User: The target is a DUF5678 domain-containing protein from Thermoprotei: MTTAALKRALQPVKPGELDKVPPGYWAAIVDGRVVAWARTLEELREIMARKGYKKDEYGVIKVPGHDLLVV

The starting antibody Fv, numbered sequentially along each chain: VH: QVHLVQSGAEVKEPGSSVTVSCKASGGTFSELAISWVRQAPGQGLEWMGGIDLKAGTTTSAQRFQGRVTFTADESTTTVYMDLSSLRSDDTAVYYCARDNGNSYDDSSGTGGQGLDSWGQGTLVTVSS VL: EIVMTQSPATLSLSSGERATLSCRASRSVFSFLAWYQQKPGQAPRLLIYDASKRATGFSARFAGSGSGTEFTLTISSLQSEDSAIYYCQQATRQRGYTFGQGTKVEIK

In silico complex, binder last:
């Protein structure tokens, strides 16, 4: 039961799925697919909770971007 | 509603650098994302990169990597584009534009992207 | 890089006619496609986002459609103020934005 949920959360991201995610954003992965993204991890966790996911039922990735130096 | 006002036209020598400013008003500055787009005379639009203040990141188009830098000054609500090692084919109008970087949820289909508010443009002329 | 190709290069029509502009992507951009209107001496203006959602300030005469690699902008009942260059832009972001080369719409 929980083994199937862990397997889904741990699957590698399918090719091309990250293409839609803005650089520097946080993406949630379920079954190798991006099902949500947000500008911050906190926002992403809120979206996933509203979708009915617990933290251990999905993976997260921050899509590469250059960190900002704000003056 | 966000309004963007850019610095004035510049005439530059090859090999020099230029800084174009983009002052934002309206909205919350720390939540803005700003893209930069240029247009050579009689040509189409070319995205250069941008800055996302809420996400805390910058992105540069590959052809400008190493030559372009994006910065921001919250106290003046201004973002900047610095382009170095100028050459004659950098002659263009440079625009800043608000990049609408909403969150996405595949159930709702929200994730819309668009440059929905543009500055007036800044002509940068690089003499040959 | 995702190449965006627009056709036709120029569309010359009479007032009241329907204009149909095409935009093709070299790979899927899903629904993340925008259209811009640019008049001489002006900045571009966002017209359509998410392939089909109309921006504030444009009439229902403008309609966008398509997904994946093929997209269409339709202007029903063309009016003189619609004379402009129209650009499509893929907005998937990870590979950077790219614009089509533009379609010029002229009123005869």
């Amino acid at each position: 039961m929980t083994t199937a949920a862990l397997k889904r959360a741990l699957q590698p991201v399918k090719p091309g799925e990250l293409d839609k995610v803005p650089p520097g954003y946080w993406a949630a992965i379920v079954d190798g697919r991006v099902v949500a993204w947000a500008r911050t991890l906190e926002e992403l966790r809120e979206i996933m909770a509203r979708k009915g996911y617990k933290k251990d039922e999905y993976g997260v990735i921050k899509v590469p971007g250059h960190d900002l130096l704000v003056v | 509603q966000v309004h963007l006002v850019q610095s004035g036209a510049e005439v530059k020598e090859p090999g020099s650098s230029v800084t174009v400013s983009c002052k934002a008003s309206g909205g919350t500055f720390s939540e803005l994302a700003i893209s930069w787009v240029r247009q050579a005379p009689g040509q189409g639009l070319e995205w250069m990169g941008g800055i996302d203040l809420k996400a805390g990141t910058t992105t540069s188009a590959q052809r400008f990597q190493g030559r372009v830098t994006f910065t921001a000054d919250e106290s003046t609500t201004t973002v900047y584009m610095d382009l170095s090692s100028l050459r004659s084919d950098d002659t263009a109008v440079y625009y800043c534009a608000r990049d609408n970087g909403n969150s996405y949820d595949d159930s709702s289909g929200t994730g819309g992207q668009g440059l929905d508010s543009w500055g007036q443009g800044t002509l940068v002329t690089v003499s040959s | 890089e995702i190449v965006m190709t627009q056709s036709p290069a120029t569309l010359s029509l009479s007032s009241g006619e329907r204009a149909t502009l095409s935009c093709r992507a070299s790979r899927s951009v899903f629904s993340f496609l925008a259209w811009y209107q640019q008049k001489p001496g002006q900045a571009p203006r966002l017209l359509i986002y998410d392939a089909s959602k109309r921006a504030t300030g444009f009439s229902a005469r403008f309609a966008g459609s398509g997904s994946g690699t093929e997209f269409t902008l339709t202007i029903s009942s063309l009016q003189s103020e619609d004379s402009a260059i129209y650009y499509c832009q893929q907005a998937t972001r990870q590979r950077g934005y790219t614009f089509g080369q533009g379609t010029k719409v002229e009123i005869k």

Reply: All structures and binding changes here are predictions, not measurements.

User: For the first round, predict the consequence of H:E31L, H:L53A and H:K54N for target engagement.

Reply: Probably much weaker engagement. On the heavy chain (H:, with L: for light and no prefix for the target), H:Glu31 hydrogen-bonds to Arg39 through a backbone contact, and H:Leu53 grazes Leu68. H:Lys54 lies against Arg39 despite their like charges and forms a salt bridge with Glu43, which neutral asparagine cannot. The variant has no reliable pose, so the cause is uncertain.

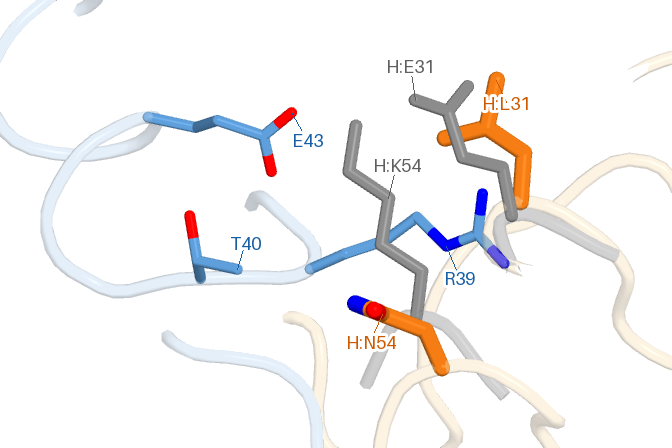
H:K54N and H:E31L overlaid on the earlier pose near Arg39, Thr40 and Glu43, with old side chains gray, new ones orange and target residues blue. Each close-up shows one of several predicted models, with close polar atoms joined by dashes; the text follows the consensus of the predictions, so the two can differ.

User: Do H:G56H, H:G101E and H:D106F improve complementarity with the target?

Reply: No, predicted binding worsens sharply. H:Gly56 pairs backbones with Leu68, while H:Gly101 only brushes Tyr25 and Arg39. H:Asp106 pairs backbones with Val35 and balances the charge of Lys51. The complex becomes uncertain, perhaps because phenylalanine removes that salt bridge or larger side chains crowd the glycine sites.

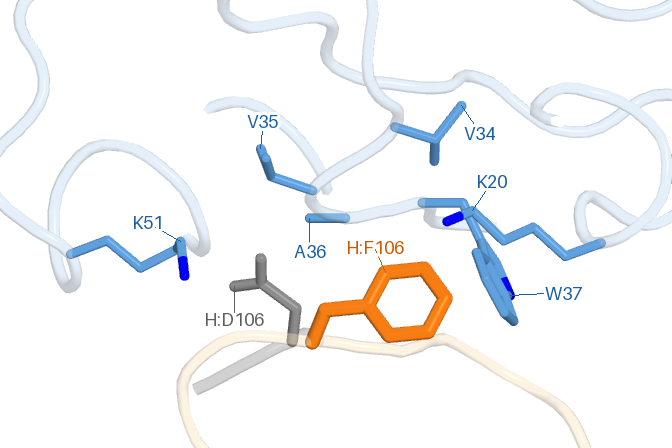
H:D106F beside Val35, Trp37 and Lys51.

User: Up, down or flat: how do H:Y104L and L:R93S affect predicted binding?

Reply: Far down. H:Tyr104, in CDR-H3, covers the target strand from Val35 to Trp37 and pairs backbones with Trp37. L:Arg93 rests on Pro22 and hydrogen-bonds to Tyr25. No dependable pose emerges, but both replacements are smaller and plausibly leave these surfaces uncovered.

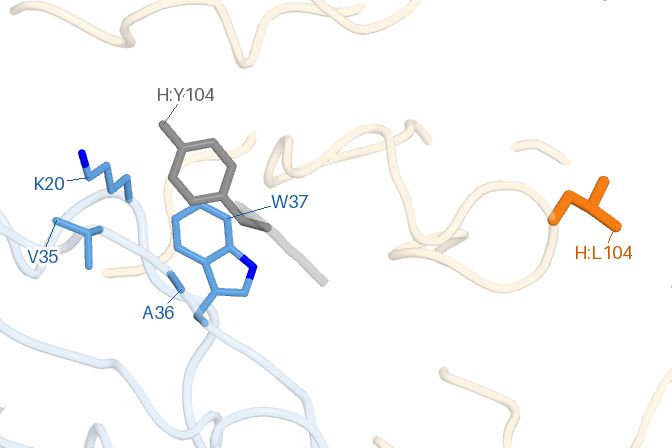
H:Y104L overlaid on the earlier pose near Val35, Ala36 and Trp37.

User: Do H:A33E, L:R27K and L:F30L leave binding unchanged?

Reply: No, predicted binding drops steeply. H:Ala33 only skims Arg39. In CDR-L1, L:Arg27 forms a salt bridge with Asp19 and L:Phe30 leans on Lys20. Lysine keeps the charge and leucine the hydrophobicity, yet the binder is no longer placed with confidence. The contacts do not show why.

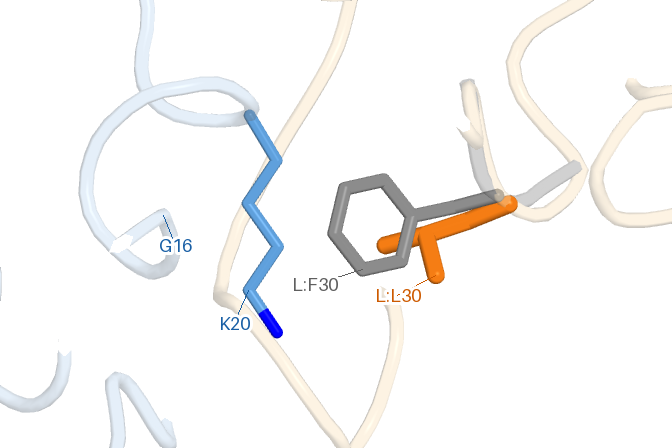
L:F30L overlaid on the earlier pose near Gly16 and Lys20.

User: Do H:K54Q, H:Y104P and L:R93F impair binding?

Reply: Yes, severely in the prediction, which finds no settled pose. Glutamine gives up the charge pairing with Glu43, and phenylalanine cannot make L:Arg93's side-chain hydrogen bonds. Proline lacks both an aromatic ring and a backbone NH, so it probably fits poorly along the Trp37 strand.

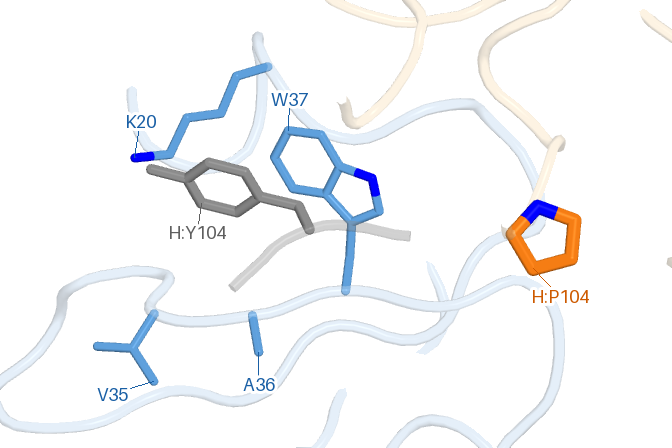
H:Y104P overlaid on the earlier pose near Val35, Ala36 and Trp37.

User: Consider H:G56S and H:Y104A. Do they raise, lower or preserve binding?

Reply: They lower predicted binding greatly and leave the pose in doubt. Alanine removes the ring that covers Val35 to Trp37, and serine may constrain the CDR-H2 backbone where it meets Leu68. Either could be responsible.

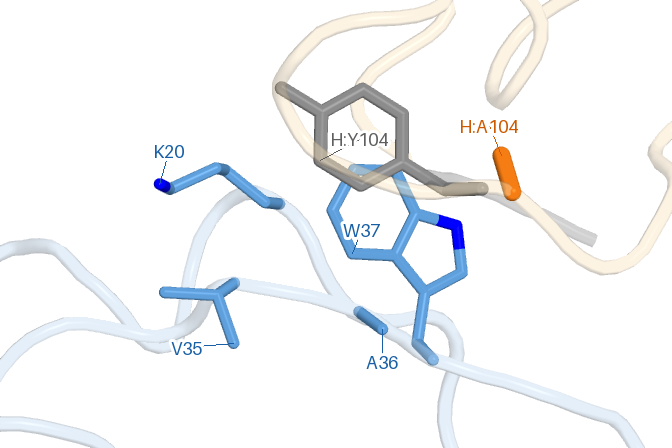
H:Y104A beside Lys20, Val35, Ala36 and Trp37.

User: Predict the consequence of H:I51Y and H:D52N for engagement.

Reply: Probably far weaker engagement. In CDR-H2, H:Ile51 nestles against Leu68, while H:Asp52 hydrogen-bonds to Tyr25 and forms a salt bridge with Arg39. Tyrosine may be too bulky and asparagine drops the charge, but without a trustworthy pose these remain guesses.

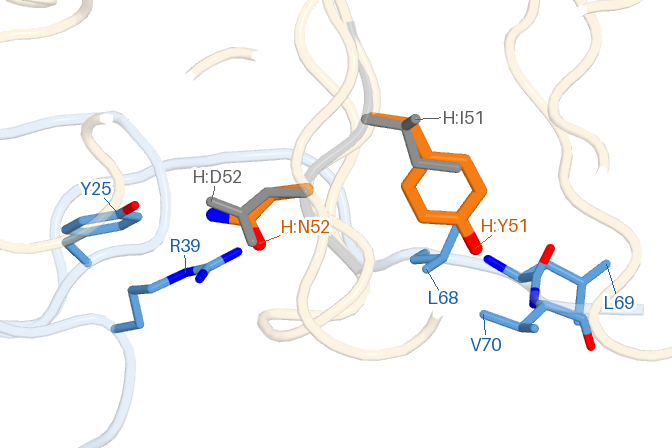
H:D52N and H:I51Y overlaid on the earlier pose near Tyr25, Arg39 and Leu68.

User: Do H:G101I and H:N102D improve complementarity?

Reply: Yes, predicted binding improves greatly. Both original CDR-H3 residues make only glancing contact. H:Ile101 now packs against Tyr25 and makes a backbone hydrogen bond to Arg39, while H:Asp102 still just skirts Tyr25, Trp37 and Arg39. Isoleucine plausibly fills a gap beside the aromatic ring, though the two mutations are not tested apart.

Elsewhere, L:Thr92 gains contact with Asp19, and L:Arg93 and L:Gln94 pair with its backbone. The H:Asp52 salt bridge to Arg39 and the H:Thr58 backbone bond to His66 are lost. This becomes the best design so far, and both mutations carry forward.

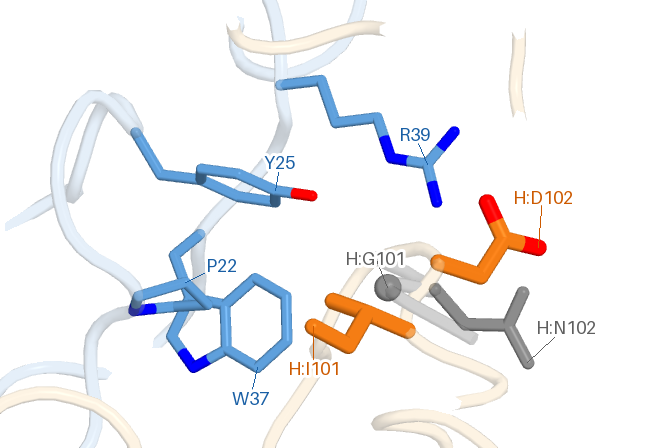
H:G101I and H:N102D beside Pro22, Tyr25, Trp37 and Arg39.

User: Up, down or flat for H:D105S with L:R95P?

Reply: Well down on the best design so far, with no convincing predicted pose. H:Asp105 sits against Ile47 and Lys51 on a target helix, forming a salt bridge with the lysine. L:Arg95 forms another with Asp19. Removing both charges probably loosens two separate anchors, and proline may also distort CDR-L3.

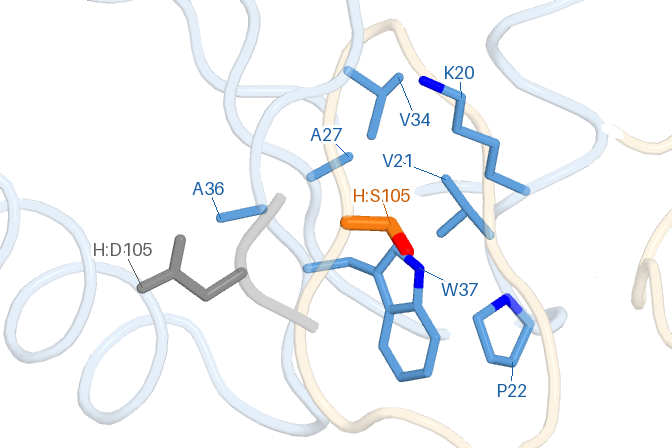
H:D105S overlaid on the earlier pose, with target residues including Val34, Ala36 and Trp37.

User: Do H:Y104W, H:D106S and L:R95G leave binding unchanged?

Reply: No, predicted binding falls a long way. H:Trp104 keeps tyrosine's contacts and adds Lys20 and Val34. H:Ser106 still holds Val35, but trades aspartate's salt bridges with Arg33 and Lys51 for a hydrogen bond to Lys51. L:Gly95 loses Asp19, and L:Thr92 and L:Gln94 lose contacts there too. H:Asp52 regains its bridge to Arg39, but the losses seem to outweigh the gains.

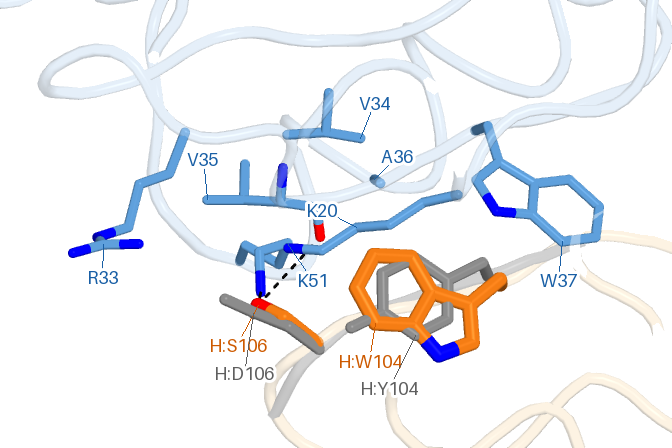
H:Y104W and H:D106S beside Lys20, Arg33, Val35, Trp37 and Lys51.

User: Do H:Y104W, H:D106S and L:Q94K impair binding?

Reply: Yes, predicted binding is badly impaired. L:Gln94 lies against Asp19 and makes backbone hydrogen bonds with Asp19, Val21 and His66. The same heavy-chain pair retains a pose alongside L:R95G but has no clear one here, hinting that lysine unsettles this CDR-L3 contact. H:Asp106's charge is also missing again.

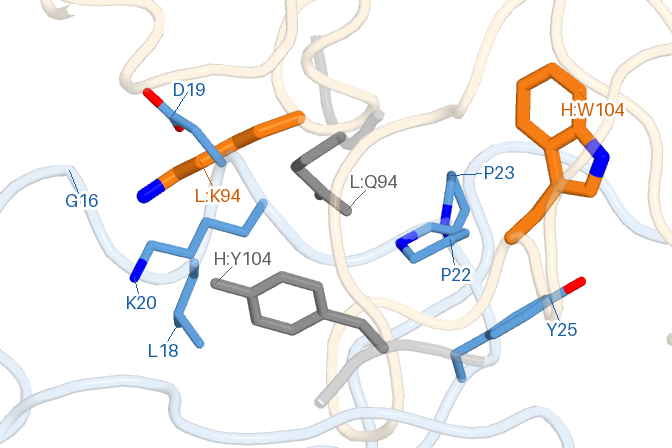
L:Q94K and H:Y104W overlaid on the earlier pose near Leu18, Asp19 and Lys20.

User: Consider H:I101L, H:D106N and L:F32M. Do they raise, lower or preserve binding?

Reply: They lower it substantially in the prediction. H:Leu101 only grazes Pro22, Tyr25 and Trp37, losing isoleucine's firm packing and the bond to Arg39. H:Asn106 keeps none of aspartate's steady contacts, while L:Met32 touches Lys20 as phenylalanine does. H:Ser103 also loses Ala38, and H:Tyr104 loses Val35 and Ala36, suggesting that CDR-H3 peels away from the strand.

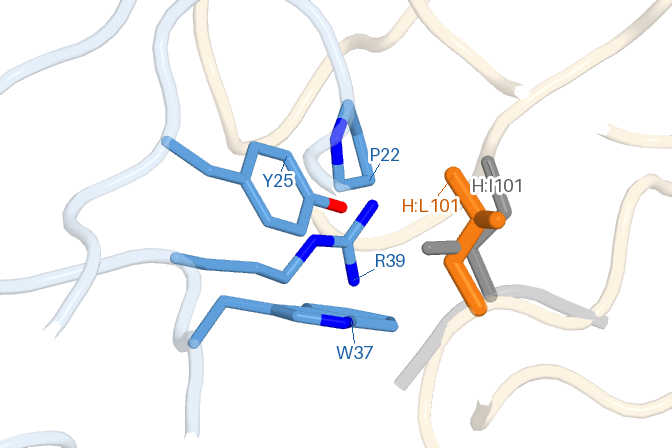
H:I101L beside Pro22, Tyr25, Trp37 and Arg39.

User: Predict the consequence of H:Y104V, L:F30H and L:Q94K for engagement.

Reply: Probably much weaker engagement, with the pose unresolved. Valine is likely too short to span Val35 to Trp37. Histidine offers a smaller, more polar ring where L:Phe30 meets Gly16 and Lys20, and lysine again replaces L:Gln94 beside Asp19. Their effects cannot be separated.

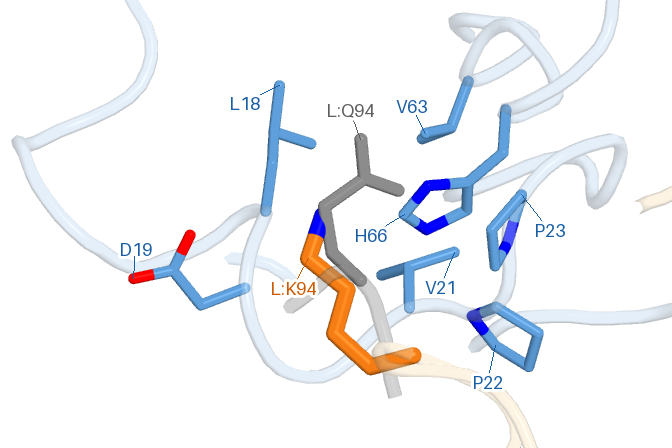
L:Q94K beside Leu18, Asp19, Val21 and His66.

User: Do H:Y104R, L:R27Y and L:R93N improve complementarity?

Reply: No, predicted binding is far worse and no firm pose appears. Arginine brings positive charge to a largely nonpolar patch near Lys20. Tyrosine cannot keep L:Arg27's salt bridge with Asp19, and asparagine may lack L:Arg93's reach across Pro22 and Trp37.

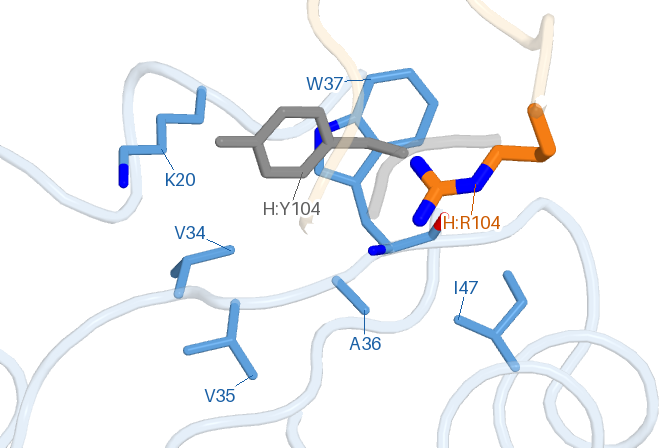
H:Y104R overlaid on the earlier pose near Lys20, Val35 and Trp37.

User: Up, down or flat for H:E31K, H:Y104V and L:Q94Y?

Reply: Sharply down, with the predicted placement uncertain. H:Lys31 reverses a charge near positive Arg39 and may be repelled. Valine again removes the ring over the strand, while tyrosine may crowd L:Gln94's backbone bonds with Asp19 and Val21.

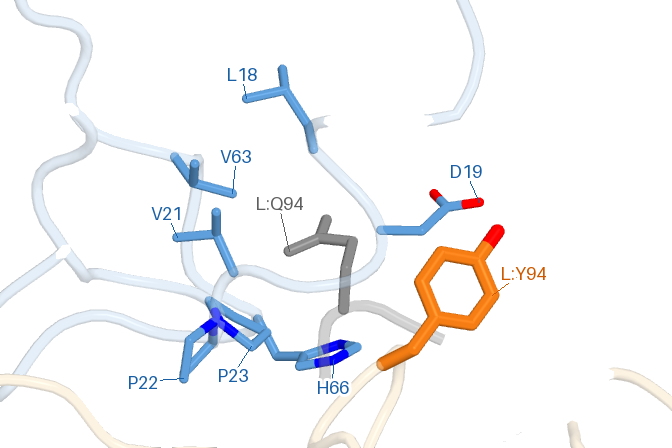
L:Q94Y beside Asp19, Val21, Val63 and His66.

User: Do H:K54F, H:T58A and H:Y104W leave binding unchanged?

Reply: No, predicted binding goes up. H:Phe54 packs on Arg39 and Thr40, giving up the Glu43 salt bridge but also removing a positive charge beside Arg39. H:Ala58 pairs backbones with His66, whereas threonine pairs with Asp67 and touches Leu69. H:Trp104 keeps the strand contacts and extends to Lys20 and Val34, and H:Asp105 gains Ala36.

Broader aromatic packing is a plausible reason, though no mutation is isolated. The earlier losses with tryptophan may therefore reflect the mutations accompanying it. All three changes are kept.

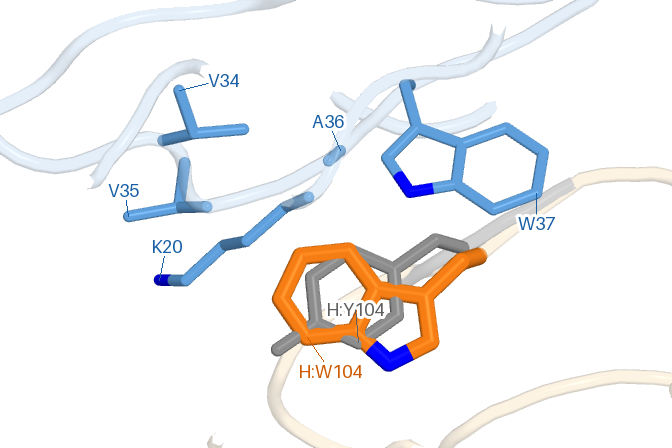
H:Y104W beside Lys20, Val34, Val35, Ala36 and Trp37.

User: Which design is best overall, and what does this target want?

Reply: The best carries H:K54F, H:T58A, H:G101I, H:N102D and H:Y104W. It has a confidently modelled interface and is predicted to bind far better than the start: VH: QVHLVQSGAEVKEPGSSVTVSCKASGGTFSELAISWVRQAPGQGLEWMGGIDLFAGTATSAQRFQGRVTFTADESTTTVYMDLSSLRSDDTAVYYCARDNIDSWDDSSGTGGQGLDSWGQGTLVTVSS VL: EIVMTQSPATLSLSSGERATLSCRASRSVFSFLAWYQQKPGQAPRLLIYDASKRATGFSARFAGSGSGTEFTLTISSLQSEDSAIYYCQQATRQRGYTFGQGTKVEIK

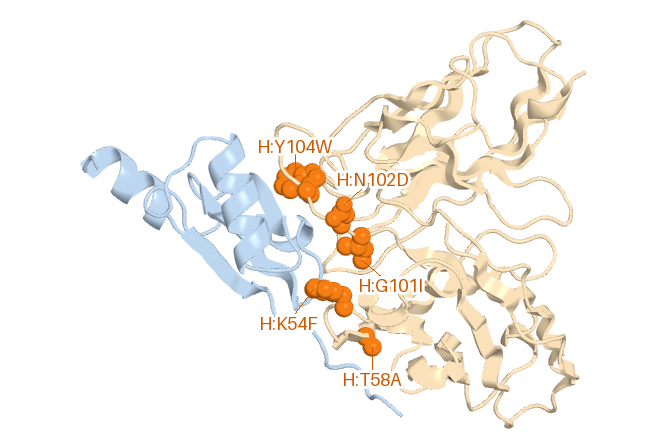
The final complex, with the target pale blue, the binder pale orange and the mutated side chains as orange spheres.

The predictions favor a CDR-H3 laid along the target's Val34 to Ala38 strand, with a large aromatic at H:104, isoleucine at H:101 against Tyr25 and Trp37, and aspartates at H:105 and H:106 facing Lys51. In CDR-H2, they favor phenylalanine at H:54 over Arg39 and Thr40, isoleucine at H:51 against Leu68, aspartate at H:52 by Tyr25, and small residues at H:56 and H:58 pairing backbones with Leu68 and His66.

On the light chain, they favor phenylalanines at L:30 and L:32 against Lys20, with L:Arg93, L:Gln94 and L:Arg95 gathered around Asp19.

Every variant with a nonaromatic residue at H:104, a neutral one at H:105 or H:106, or a replacement at L:93 to L:95 fares much worse in the predictions. Because the mutations always come in groups, these are patterns to avoid rather than proven individual effects.